Q: This site mixes greasy side chains with serines, exposed backbone and charges of both signs. How does a binder cover the greasy parts and still satisfy the polar ones?

A: That is the problem posed by this target, an FAD-dependent pyridine nucleotide-disulfide oxidoreductase from Actinophytocola, or possibly one domain of it. Every structure and binding verdict here comes from computation rather than measurement.

Q: The target reads: MTTVDVEVVERLLKSEVEDPVVVLLQGQPQVIAAHEQDTEEYRGALFVASRRSLLDQLGDPRDSPPELERIAAILSDMADRLGA

The starting 93-residue minibinder reads: NNPNSPKSIRARKAIKIFFKILAILIKIFFKIKNSGDPKAKDYLRALKKILEALMKLVKKEEAKAPPENASKFLQVRLMISNLIFRIERELAQ

Predicted structure:
């Protein structure tokens, strides 16, 4: 029951789009550019986190599998709290 | 790891308060964003300053807390940073 798993965190960190963010659309995590949140395609998607915020608060975890797992758990908890 | 230690109790109380404050500030953000008010950007700048002050308080409480609370403090810091990020996007428009 991990809404945001390590694969999603890695996609967020590696994304080449502008200001990438993780959103949930109909319960499915997606990595998109921040401005795509304003489009009809992502209307109603739940904002979970931006890469900028993650790096600012945690530093870059890409070389640490245990940190990636920890971040995935934290983002999943945040998604649950925000969606409640 | 003693969940009944005074430091652990203090940390959990602080975290609960921070989540309550954040819930209110998130609601205020959306009211401002959706308001159509010509002063909306001024209100967002004020909200950003409040969030920056809150971040300093959170970091101060986190420094006093035992390690078992670290994940919840990180969650609080990430939520504050996320809201600042959203404010900055609104100010750039």

The binder mostly uses its third helix. How does S to D at position 71 affect recognition?

A: Predicted recognition improves. The serine only grazes target R70 and I74, whereas aspartate rests against both and forms a salt bridge with R70. That pairing probably outweighs a lost hydrogen bond between binder Q75 and target R81. This variant becomes the current lead.

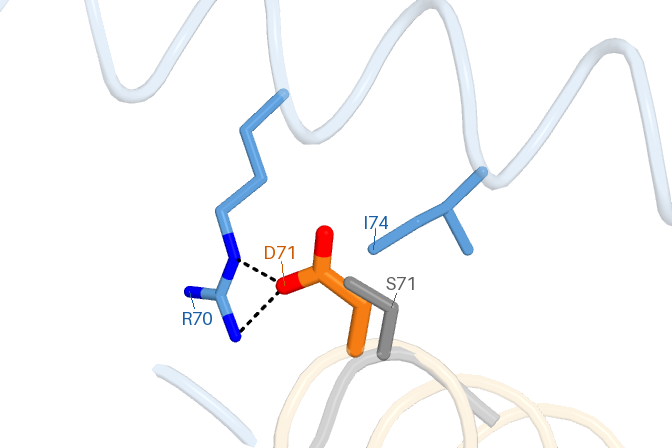
S to D at position 71 beside target R70 and I74, with the old side chain gray, the new orange and target residues blue. Each close-up shows one of several predicted models, with close polar atoms joined by dashes; a bond that most other predictions lack is treated as absent in the text.

Q: If the binder carried L to Q at position 78, S to L at 81 and R to V at 86, would binding strengthen?

A: No, it is predicted to weaken sharply. In the lead, L78 lies against target Q57 and M78, S81 hydrogen-bonds to target S53, and R86 leans on target F47. The variant has no reliable placement, so its contacts are unknown.

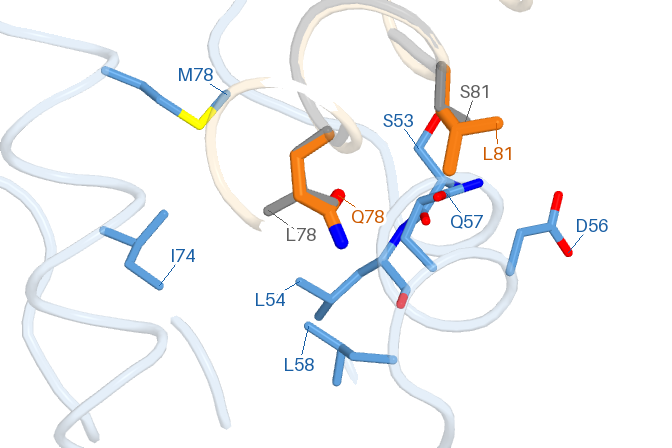
The mutations at 78 and 81, overlaid on the earlier pose near target S53, Q57 and M78.

Q: Would L to Q at position 78 alone outcompete the current lead?

A: No, it is expected to lose badly, again without a dependable pose. This mutation is therefore damaging by itself, probably because a polar amide replaces hydrocarbon against target M78.

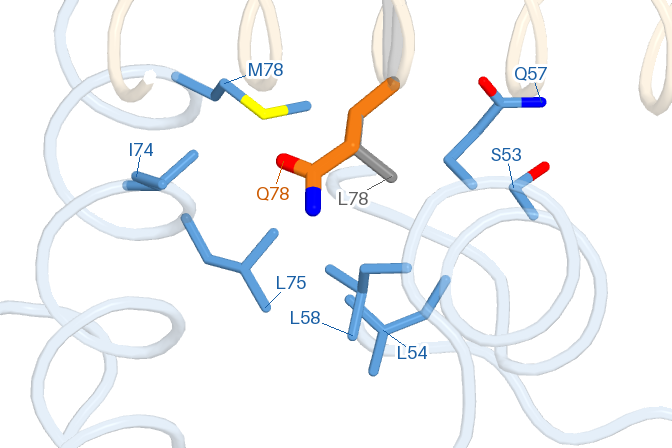
L to Q at position 78, overlaid on the earlier pose near target L54, Q57 and M78.

Q: L to P at position 78, E to D at 88 and R to A at 89: gain, loss or wash?

A: A large predicted loss, with no convincing pose. Proline tends to disrupt helices, and the other mutations alter the lead's salt bridges from E88 to target R52 and from R89 to target D38. Their effects cannot be separated.

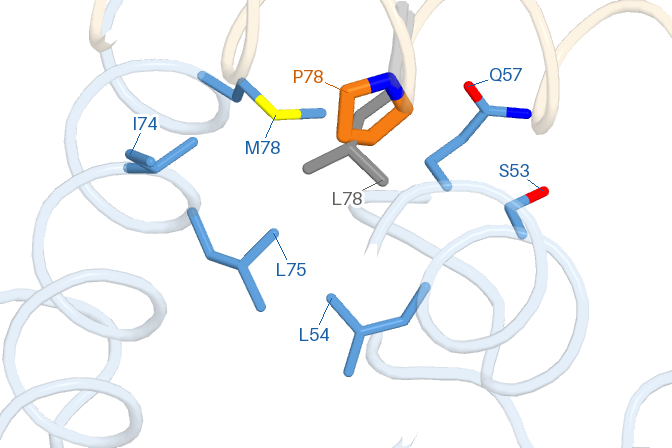
L to P at position 78, overlaid on the earlier pose near target L54, Q57 and M78.

Q: What does S to D at position 81 do to recognition?

A: It suffers greatly in the prediction. Aspartate keeps a hydrogen bond to target S53 but loses the backbone one and the contact with target Q57. It also sits near target D56, which probably repels it.

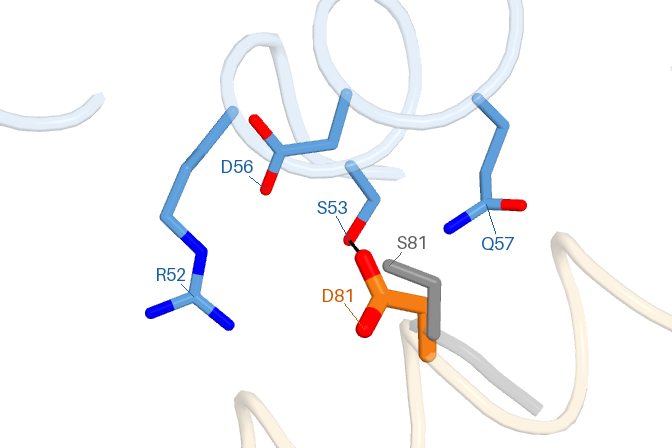
S to D at position 81 with target R52, S53, D56 and Q57.

Q: Would binding strengthen with L to Q at position 78, R to Q at 86 and E to D at 88?

A: No, modelled binding falls steeply, and the pose is uncertain. Replacing L78 with glutamine is enough to do that, so little can be learned about the other mutations.

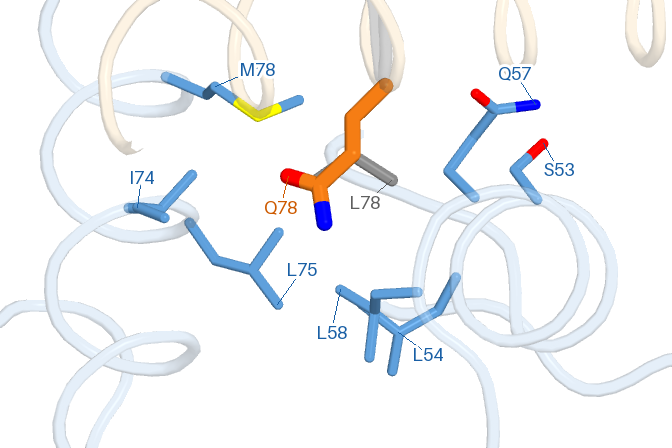
L to Q at position 78, superimposed on the earlier pose by target Q57, L58 and M78.

Q: Would S to K at position 81 beat the current lead?

A: No, it is predicted to trail far behind. Lysine forms a salt bridge with target D56, but the serine's hydrogen bonds to target S53 vanish, as do those from binder N82 to target S53 and the S50 backbone. Since both charges fare badly, serine's small size and hydroxyl probably matter most.

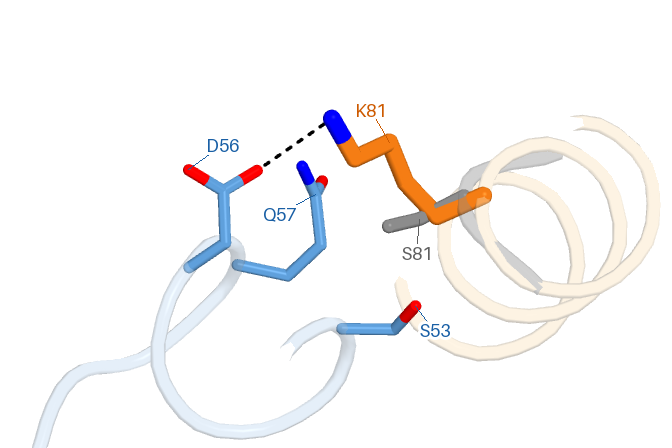
S to K at position 81 with target S53, D56 and Q57.

Q: Quick check on M to W at position 79, N to Y at 82 and R to L at 86?

A: A heavy predicted loss, with no trustworthy pose. In the lead, M79 touches target M78 and R81, while N82 hydrogen-bonds to target S53 and the backbone of V48 and S50. Bulky rings may crowd this area, but no mutation is isolated.

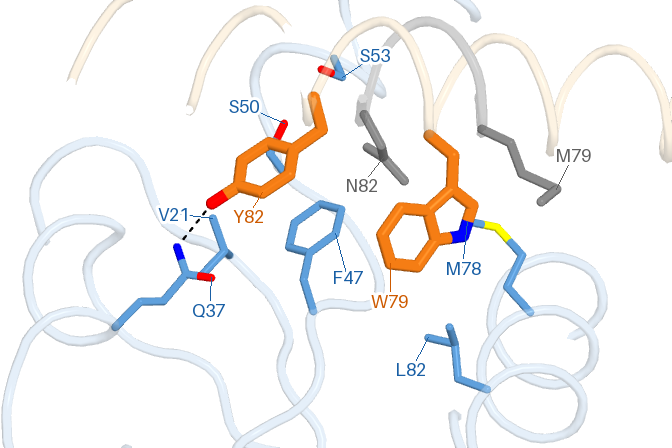
The mutations at 79 and 82 near target F47, S50, S53 and M78.

Q: How does recognition respond to K to N at position 59, L to F at 78 and R to E at 89?

A: It is predicted to suffer badly. Phenylalanine reaches more of the target than leucine, including L54, L58 and L75, but binder D71 and L74 lose packing on target I74. E89 trades the salt bridge with target D38 for a hydrogen bond to target Q37, and position 59 loses a faint touch on target Q57. The cause is unresolved, but extra contacts evidently guarantee nothing.

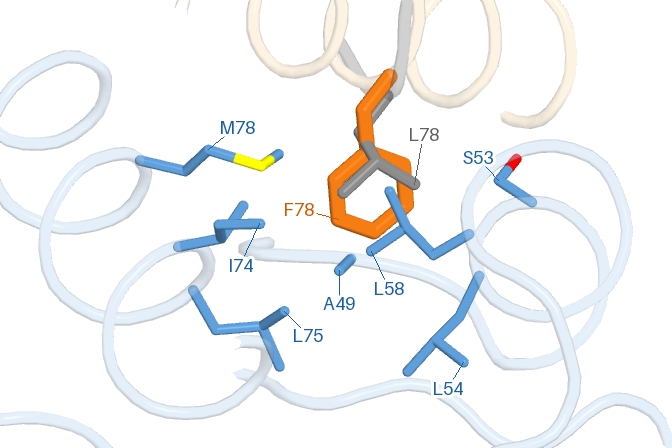
L to F at position 78 among target L54, L58, I74, L75 and M78.

Q: With N to V at position 82, would binding get stronger?

A: No, it is expected to be much weaker, and no pose is dependable. Valine's side chain cannot hydrogen-bond, so it probably leaves the target's S53 and nearby backbone unsatisfied.

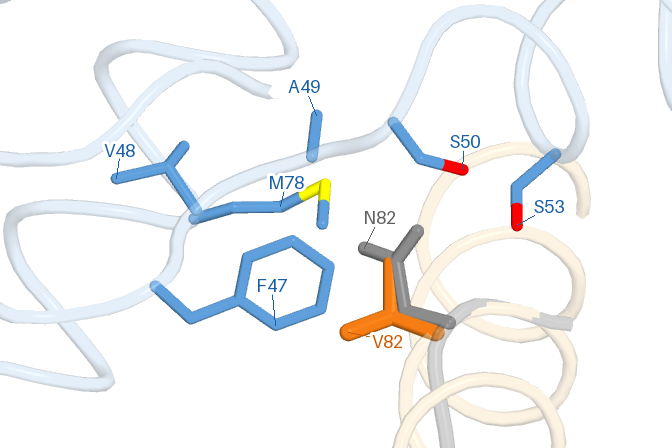
N to V at position 82 near target F47, V48, S50 and S53.

Q: Would Q to E at position 75 outcompete the current lead?

A: Yes, the prediction puts it ahead. Glutamate keeps the packing on target I74 and M78 and adds a salt bridge with target R81, apparently outweighing the like charge of nearby target D77. This is now the current lead.

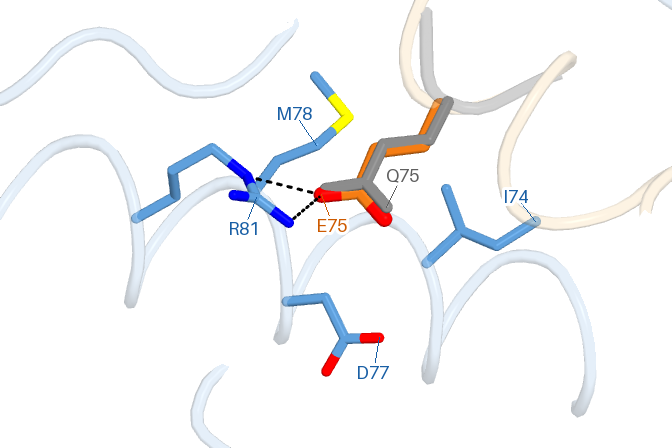
Q to E at position 75 with target I74, D77, M78 and R81.

Q: M to E at position 79: gain, loss or wash?

A: A predicted loss. Glutamate still touches target M78 but exchanges methionine's packing on target R81 for a salt bridge. Binder E75 already pairs with that arginine, so another acid may add too little to repay the lost packing.

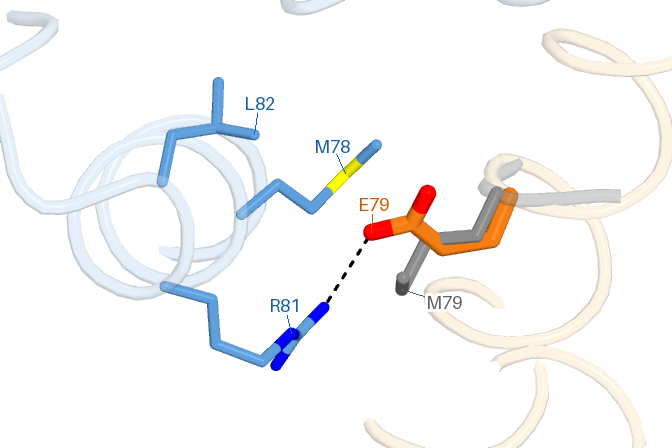
M to E at position 79 with target M78, R81 and L82.

Q: How do I to T at position 17, N to D at 82 and Q to K at 93 affect recognition?

A: Modelled recognition improves. D82 gives up the hydrogen bond to target V48's backbone but adds bonds to target S50 and S53. K93 turns a glancing contact with target D38 into a salt bridge, while position 17 has no lasting target contact either way. Binder L78 also gains packing on target S53 and L54. No mutation can claim sole credit, and all three enter the current lead.

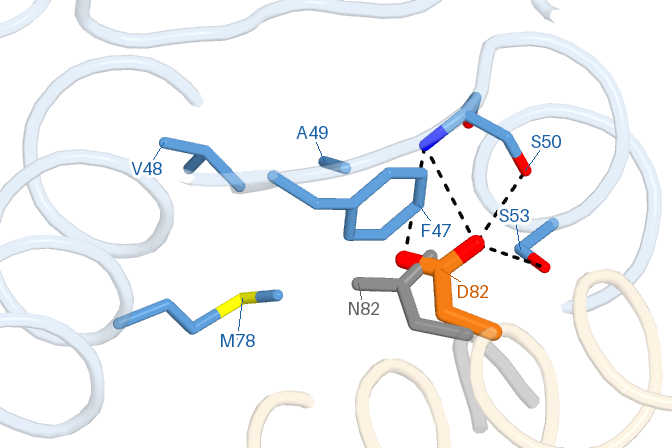
N to D at position 82 with target F47, V48, S50 and S53.

Q: If the binder carried F to N at position 85, would it bind more strongly?

A: No, far more weakly, according to the prediction. The ring spans target D19, V21, A34, F47, S50 and R52. Asparagine reaches only R52 and S53, and its hydrogen bonds apparently cannot replace that broad coverage.

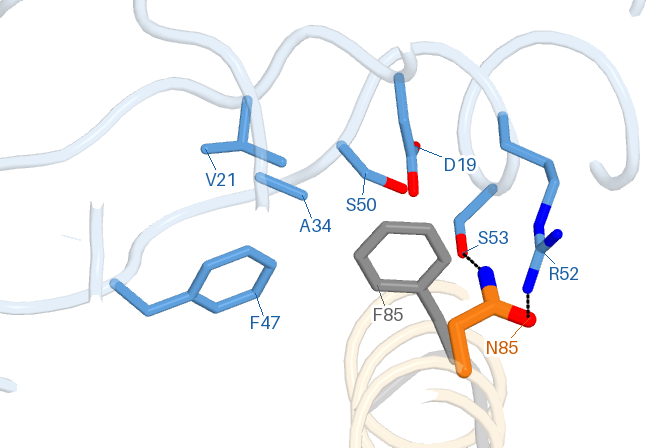
F to N at position 85 among target V21, A34, F47, R52 and S53.

Q: Would a variant with F to L at position 19, E to Q at 75 and D to N at 82 beat the current lead?

A: No, it is expected to lose by a wide margin. L19 still touches target R81, but Q75 loses the salt bridge to it, and binder L78 loses contact with target S53 and L54. Undoing the favorable mutation at 75 probably contributes, though each share is unknown.

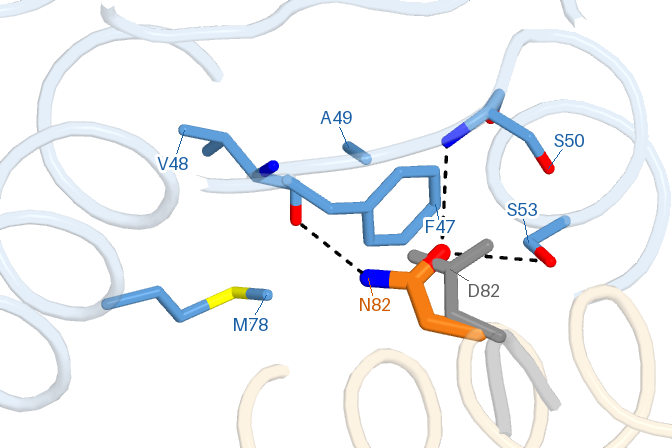
D to N at position 82 with target F47, V48, S50 and S53.

Q: F to L at position 85: gain, loss or wash?

A: A predicted loss, milder than with asparagine. Leucine is hydrophobic but touches only target R52 and S53, which suggests that the ring's size and shape matter too.

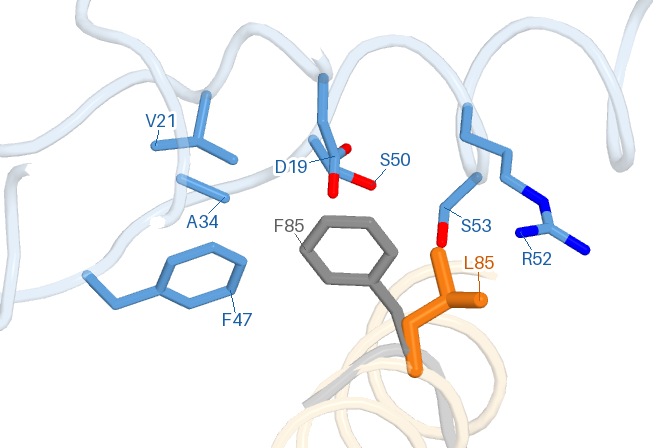
F to L at position 85 among target V21, A34, F47, R52 and S53.

Q: Which design comes out best?

A: The one combining T17, D71, E75, D82 and K93. It has a confidently modelled interface and is predicted to bind far better than the start.

Its sequence is: NNPNSPKSIRARKAIKTFFKILAILIKIFFKIKNSGDPKAKDYLRALKKILEALMKLVKKEEAKAPPENADKFLEVRLMISDLIFRIERELAK

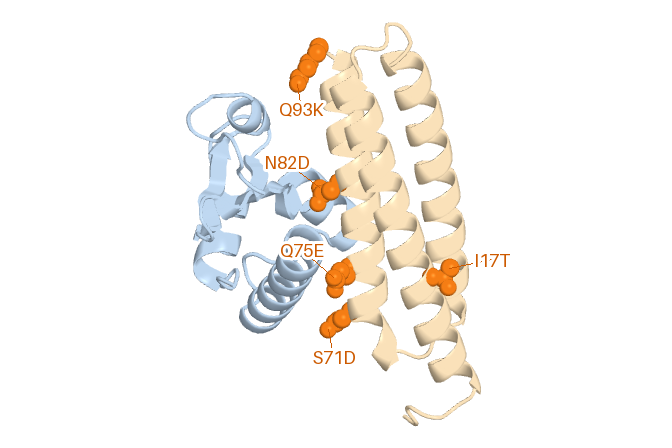
The final complex, with the target pale blue, the binder pale orange and side chains that differ from the start as orange spheres.

Q: What does this target want from a binder?

A: The predictions favor a helix with leucine at 78 against target M78, methionine at 79 against target M78 and R81, and phenylalanine at 85 across target V21, A34 and F47. Between these, they favor a small serine at 81 and aspartate or asparagine at 82, hydrogen-bonding around target S50 and S53.

Acids at 71 and 75 suit target R70 and R81. Lysine at 93 pairs with target D38, though its own benefit is not isolated. The predictions argue against glutamine at 78, glutamate at 79, either charge at 81, valine at 82 and smaller side chains at 85. A new salt bridge appears to help when it preserves the packing and hydrogen bonds central to the interface.